Q: The target is the bacterial small ribosomal subunit protein bS20: MANTFSALKRARQAKTRTMFNQRRKSRLRHAIRKLRRLLESKDIEGAKALLPQTFSIIDRAAKWGIIKKNTAARYKSRLTHRLNALSSKAA

The starting antibody Fv, with VH and VL each numbered sequentially, is: VH: QVQLVQSGAEVKKPGASVKVSCKASGYTFTSYEMHWVRQAPGQRLEWMGDIFPEIGLTGYNQKFKGRVTITRDTSASTAYMELSSLRSEDTAVYYCARYFLGSFDSWGQGTLVTVSS VL: DIVMTQSPLSLPVTPGEPASISCRSRQSLDDDDDDGDLAWYLQKPGQSPQLLIYKVSNRASGVPDRFSGSGSGTDFTLKISRVEAEDVGVYYCFQSFDDPFTFGGGTKLEIK

Backbone model:
Amino acid sequence: MANTFSALKRARQAKTRTMFNQRRKSRLRHAIRKLRRLLESKDIEGAKALLPQTFSIIDRAAKWGIIKKNTAARYKSRLTHRLNALSSKAA
Amino acid sequence: QVQLVQSGAEVKKPGASVKVSCKASGYTFTSYEMHWVRQAPGQRLEWMGDIFPEIGLTGYNQKFKGRVTITRDTSASTAYMELSSLRSEDTAVYYCARYFLGSFDSWGQGTLVTVSS
Amino acid sequence: DIVMTQSPLSLPVTPGEPASISCRSRQSLDDDDDDGDLAWYLQKPGQSPQLLIYKVSNRASGVPDRFSGSGSGTDFTLKISRVEAEDVGVYYCFQSFDDPFTFGGGTKLEIK
Repeated sequence: MANTFSALKRARQAKTRTMFNQRRKSRLRHAIRKLRRLLESKDIEGAKALLPQTFSIIDRAAKWGIIKKNTAARYKSRLTHRLNALSSKAA
Repeated sequence: QVQLVQSGAEVKKPGASVKVSCKASGYTFTSYEMHWVRQAPGQRLEWMGDIFPEIGLTGYNQKFKGRVTITRDTSASTAYMELSSLRSEDTAVYYCARYFLGSFDSWGQGTLVTVSS
Repeated sequence: DIVMTQSPLSLPVTPGEPASISCRSRQSLDDDDDDGDLAWYLQKPGQSPQLLIYKVSNRASGVPDRFSGSGSGTDFTLKISRVEAEDVGVYYCFQSFDDPFTFGGGTKLEIK
């Protein structure tokens, strides 16, 4: 039988990595939903305050391979456009 | 171990309000959305709304037309759902559920609210 | 609202046999990068719902590998390779692609 201890170690490590990646993706989805909710409620100042943290989470998710770079760019672009549109109307 | 423990069953008259609590433990309460879902006898599950506990930001199913209010107390790791102007069709089991990756991975035990004259 | 339609409504199965439950959404749920997803829940008699499958095909922690999910677009399937007595209950599909989140009408799985 192939190295049973090595196989057990690999299975445990894969489960642990899967848990961390799921938590990272959950943080990403949570952050984006929170910022979108602020934009929907037209809370310009709240959205501006949260934007840097949200972009950092998006960029780290892309760096870790949780999402593709094109996906990260699309998230940031859409969020920025919505915030800019709200800021223009309020000015 | 994630646990969501809800307040006990309630019997209400039409026109009254009910407030159900959901105490969370085993995880960082402010890091996950809390959602409320109900199930009338013999019917499908129905999403009512949610809250982002860190900042208290809510969203609601428009079906309830402003009758539902979701709040939280972060120091107690507890979410609340209040349903006002109760009708007999509001008789249901009310659940709190933690949102994770597009799904509800942990559910409260449910709170039966019975609305009868 | 995204209407979720399940079939069959009732599914009597002999223990050890496979089962298949269909869920169809009125609009496509395809979007790899949004908050939307398709999940499956089992509600056993007298219990709260429990998560079986999230993001179409991922088994939740503790769910036996006889459960599998598949599909895309508007058509999704939950399969049980060998039904056991403990699998009795009502199965619900669920979309979190767009607000309001919606559940299917349910499929009652029964043992013959």

A: All structures and binding outcomes here are computed, not measured.

Q: VH T58 makes a backbone hydrogen bond to target R37, while VL D33 hydrogen-bonds to target T71 and pairs with R74. Does VH T58I + VL D33F leave the target bound more firmly than the starting design does?

A: No, less firmly, by prediction. VH I58 only grazes R37, and VL F33 settles against target K25, L28, R29, I66 and I67. The new packing probably fails to repay the lost polar bonds.

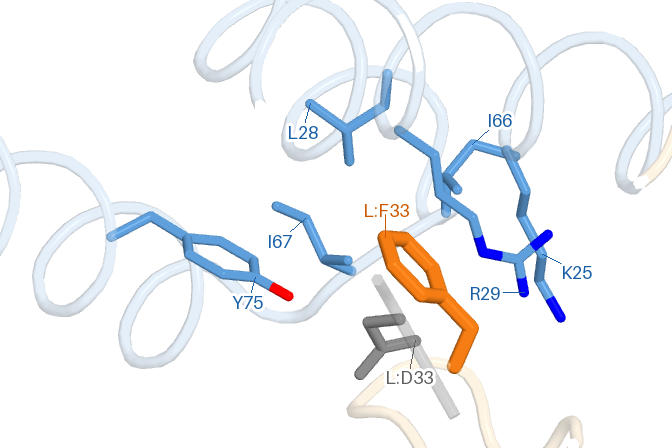
VL D33F near target K25, R29 and I67, with the old binder overlaid on the new pose (old side chain gray, new orange, target blue). Here and below, any dashes link polar atoms that lie close in one sampled model; the text goes by what most predictions agree on, which may be fewer bonds.

Q: VH E33 forms a salt bridge with target R33, VH F100 lies against Q22 and S26, and VL D99 brushes R33 and R37. Tell me what VH E33I + VH F100M + VL D99S does to affinity.

A: It lowers predicted affinity sharply, and no reliable pose emerges. Removing two acids near the target's arginines is a plausible cause, though the lost ring may also matter.

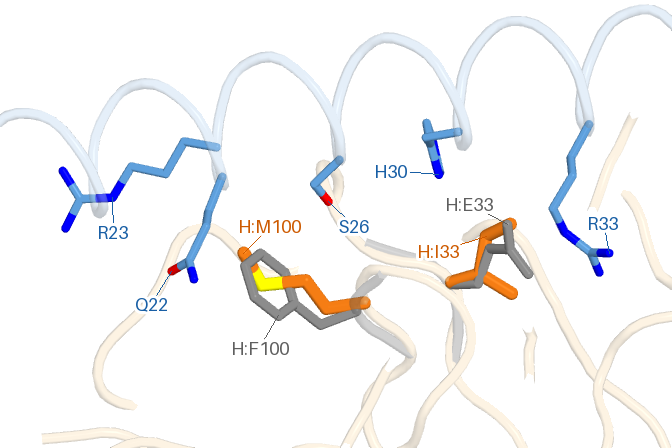
VH F100M and VH E33I overlaid on the earlier pose, near target Q22, S26 and R33.

Q: VH S31 just reaches target H30. Is the VH S31H variant a stronger binder than the best design so far, or a weaker one?

A: Neither; it is predicted to bind about equally. The histidine rests on target R27, a contact that apparently adds little.

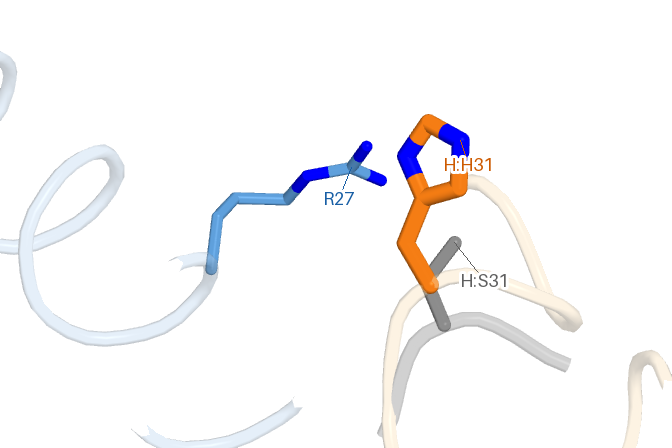
VH S31H beside target R27.

Q: VL D35 has no steady partner, and VH S31 has only its glancing contact. In the model, does VH S31N + VL D35K tighten or loosen the complex?

A: Neither; the modelled complex is about as tight. VH N31 skims target R27 and H30, and VL K35 finds no lasting contact. Both positions seem peripheral in this design.

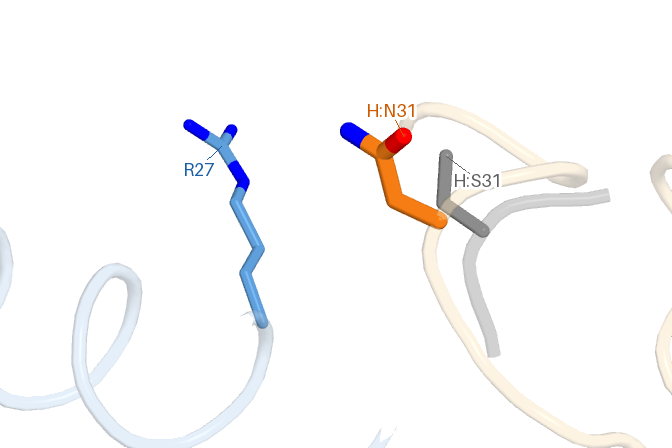
VH S31N beside target R27.

Q: VH D50 forms salt bridges with target R33 and R37. If VH D50L went in, would the complex be more or less stable?

A: Much less stable in the prediction, with no dependable pose. Leucine cannot balance either arginine's charge, so this lone mutation suggests that the acid is an anchor.

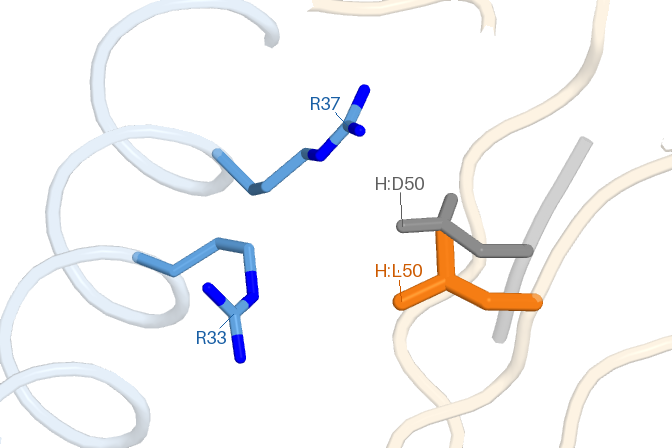
VH D50L with target R33 and R37.

Q: VH L101 sits against target Q22, K25 and S26. Does VH L101F hold the target more firmly?

A: No, about as firmly in the model. The ring keeps those contacts and adds target R29, but extra hydrophobic bulk seems to earn little on this polar patch.

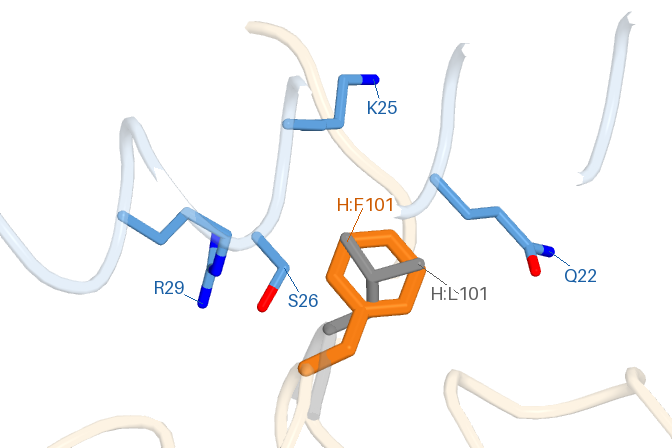
VH L101F among target Q22, K25, S26 and R29.

Q: What does replacing that same leucine with arginine, VH L101R, do to affinity?

A: It lowers the computed affinity. The arginine hydrogen-bonds to target Q22 but gives up the packing on K25 and S26. Its positive charge is probably unwelcome near target K25 and R29.

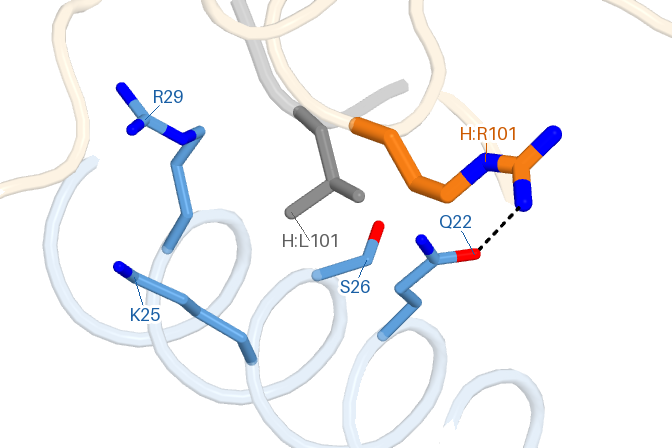
VH L101R near target Q22, K25 and R29.

Q: VH L57 nestles against target R37 and L38. Does VH L57Q make a stronger or a weaker binder?

A: A far weaker one, by prediction, and its placement is uncertain. Target L38 and the carbon stem of R37 offer a greasy surface that likely suits a nonpolar side chain better than an amide.

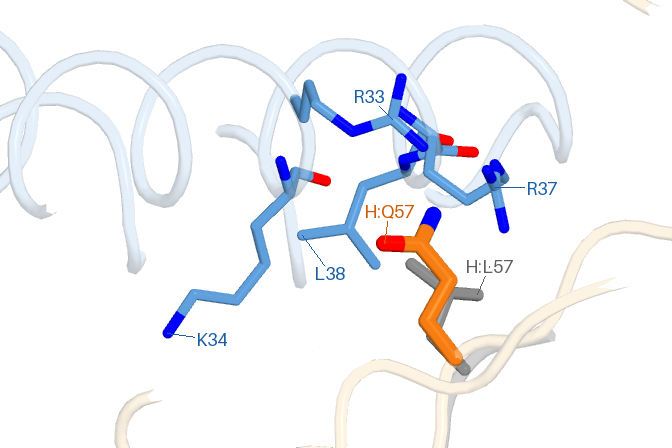
VH L57Q overlaid on the earlier pose, near target R37 and L38.

Q: VH F52 covers target H30, R33, K34 and R37, and VL D33 engages T71 and R74. Does VH F52I + VL D33Y tighten or loosen the complex?

A: It loosens the modelled complex greatly, leaving no trustworthy pose. Isoleucine probably cannot replace a broad ring lying across long side chains, but an acid disappears too, so the cause is unresolved.

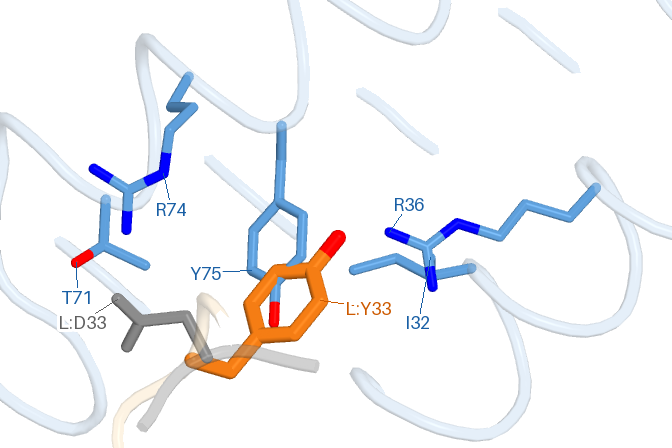
VL D33Y overlaid on the earlier pose, near target T71, R74 and Y75.

Q: VH F52 and VH L57 share target R37, while VH L101 touches Q22, K25 and S26. Would VH F52M + VH L57A + VH L101W make the complex more or less stable?

A: Less stable, as modelled, and the pose shifts. VH M52 loses target H30, VH A57 still touches R37 and L38, and VH W101 keeps only S26. Reshaping three packing residues probably spoils the fit.

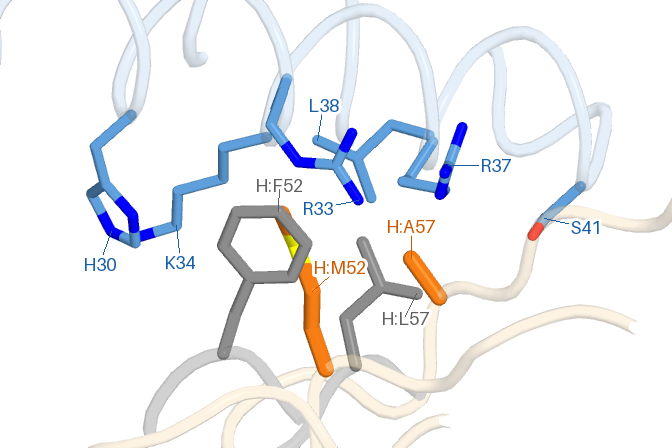
VH F52M and VH L57A near target H30, R33, R37 and L38.

Q: VH F100 and VH L101 both lean on target Q22 and S26, while VL S61 has no steady contact. Is the target bound more firmly with VH F100Y + VH L101D + VL S61D?

A: Yes, more firmly by prediction, making this the best design so far. VH Y100 adds a hydrogen bond to the backbone of target R23, VH D101 pairs with R29, and VL D61 pairs with K15. Matching more of the target's positive charge probably helps, though no single mutation can take the credit.

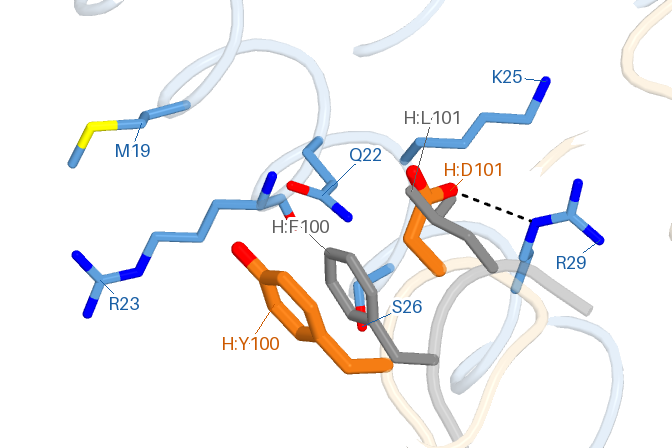
VH L101D and VH F100Y near target Q22, R23, S26 and R29.

Q: In that design, VH Y32 brushes target R23, S26 and H30, VH E54 pairs with K34, and VH D101 pairs with R29. What does VH Y32H + VH E54D + VH D101S do to affinity?

A: It lowers predicted affinity. VH H32 grazes H30 and VH D54 retains K34, but VH S101 touches only S26. The lost bridge is the likeliest cause, especially as VL K55 now sits near the like-charged target R29.

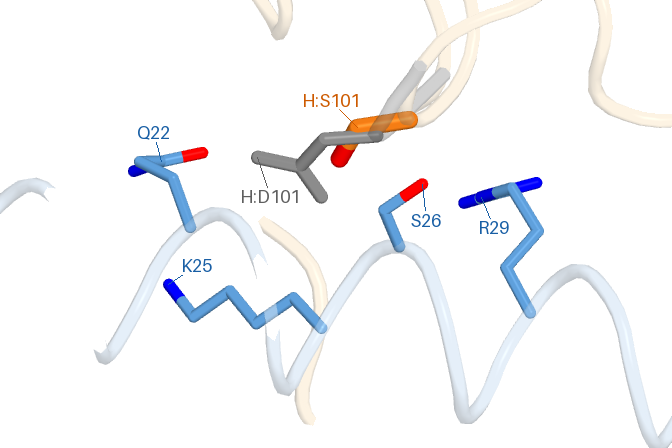
VH D101S near target S26 and R29.

Q: VH Y100 contacts target Q22, R23 and S26, while VH D101 and VL D37 both pair with R29. Is VH Y100R + VH D101E + VL D37S a stronger or a weaker binder?

A: A much weaker one in the model. VH E101 keeps its bridge, but VH R100 hardly reaches Q22 and S26, and VL S37 loses contact. Trading a well-seated ring for a positive charge on this basic surface may explain much of the drop.

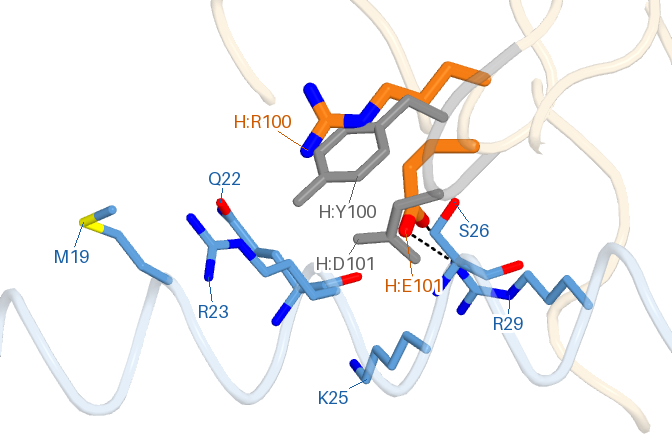
VH D101E and VH Y100R near target Q22, R23, S26 and R29.

Q: VH Y32 touches the target only lightly, and VH D50 bridges target R33 and R37. Does VH Y32Q + VH D50E tighten or loosen the complex?

A: It tightens the modelled complex and becomes the best design so far. VH E50 keeps both bridges, VH Q32 skims target S26 and H30, and VH L57 gains K34, while a few other contacts fade. Glutamate's longer reach may help, but the contacts do not clearly explain the gain.

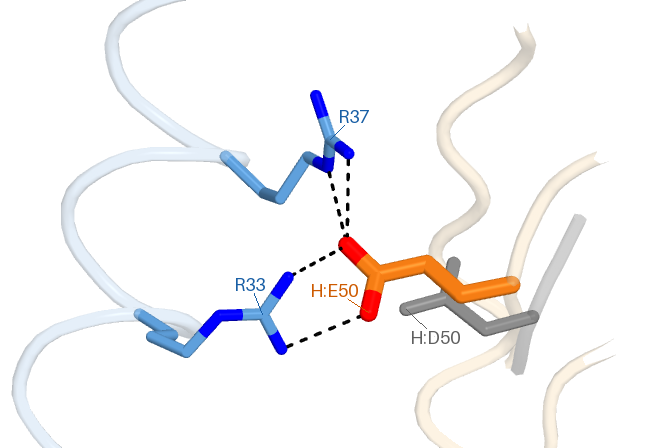
VH D50E with target R33 and R37.

Q: VL D31 has no steady partner, and VL D35 now pairs with target K25. Would VL D31R + VL D35E leave the complex more or less stable?

A: About equally stable, by prediction. VL R31 stays unengaged, and VL E35 pairs with target R36 instead. Bridges to target K15, R29 and R74 are lost elsewhere, so gains and losses seem to cancel.

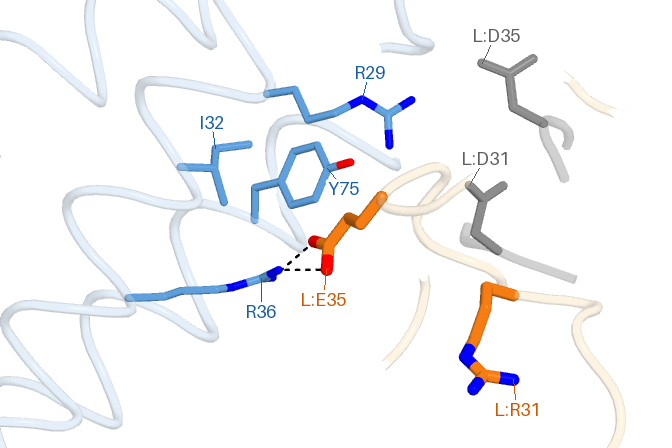
VL D35E and VL D31R near target R29 and R36, with the old binder overlaid on the new pose.

Q: VH S31 grazes target H30, VH F52 spans H30, R33, K34 and R37, and VL D33 now pairs with K25. Does VH S31W + VH F52S + VL D33E hold the target more firmly?

A: No, far less firmly in the prediction. VH W31 finds target M19, F20 and R23, and VL E33 reaches I67 and T71, but VH S52 scarcely touches H30. The pose shifts, breaking VH salt bridges to target R33, K34 and R37. Losing the ring plausibly unseats that region.

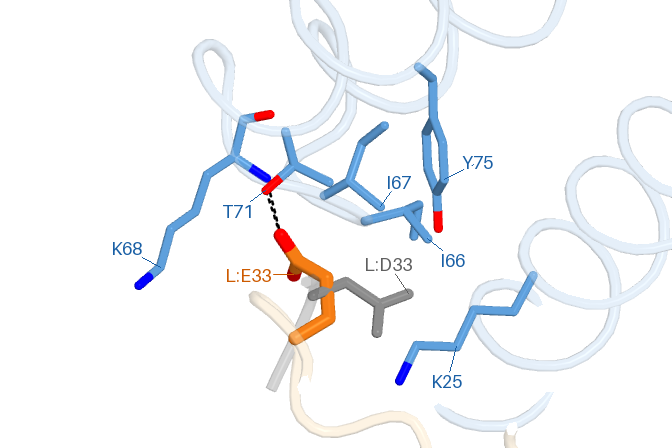
VL D33E near target K25, I67, K68 and T71.

Q: VL D37 forms a salt bridge with target R29. What does VL D37L do to affinity?

A: It raises predicted affinity, giving a new best design so far. The leucine only brushes R29, which now pairs with VL D31 and rests against VH Y99. Perhaps this acid-rich loop has a charge to spare and settles better without it.

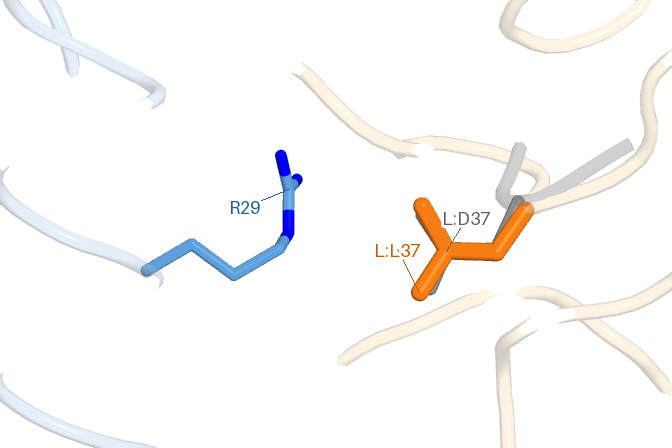
VL D37L beside target R29.

Q: Which design comes out best overall?

A: This last variant, predicted to bind far better than the start, with a confidently modelled interface. It carries VH Y32Q + D50E + F100Y + L101D and VL D37L + S61D.

Its sequence is: VH: QVQLVQSGAEVKKPGASVKVSCKASGYTFTSQEMHWVRQAPGQRLEWMGEIFPEIGLTGYNQKFKGRVTITRDTSASTAYMELSSLRSEDTAVYYCARYYDGSFDSWGQGTLVTVSS VL: DIVMTQSPLSLPVTPGEPASISCRSRQSLDDDDDDGLLAWYLQKPGQSPQLLIYKVSNRADGVPDRFSGSGSGTDFTLKISRVEAEDVGVYYCFQSFDDPFTFGGGTKLEIK

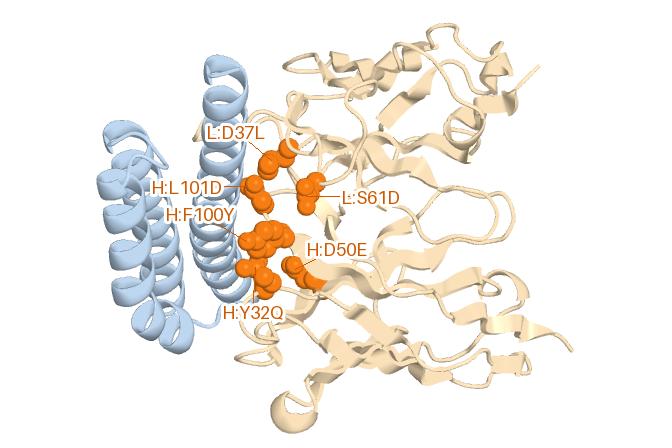
The final complex, with the target pale blue, the binder pale orange and side chains that differ from the start as orange spheres.

Q: What does this target want from a binder?

A: The predictions favor acids facing its basic helices, supported by well-fitted packing. VH E33, E50 and E54 meet target R33, R37 and K34, with the acid at VH 50 the best supported. Between them, the models favor an aromatic ring at VH 52 and a nonpolar side chain at VH 57, against target L38 and the stems of K34 and R37.

Near target Q22 and S26, they favor a ring at VH 100 and aspartate at VH 101. VL D31, D32, D33 and D35 gather target K25, R29, R36 and R78, though their partners change between designs, and VL D61 reaches target K15. Not every salt bridge deserves keeping, since VL 37 fares better as leucine.

The predictions argue against removing the acid at VH 50 or putting glutamine at VH 57 or arginine at VH 101. Replacing VH F52 or putting arginine at VH 100 also looks risky, although those mutations appear only in combinations.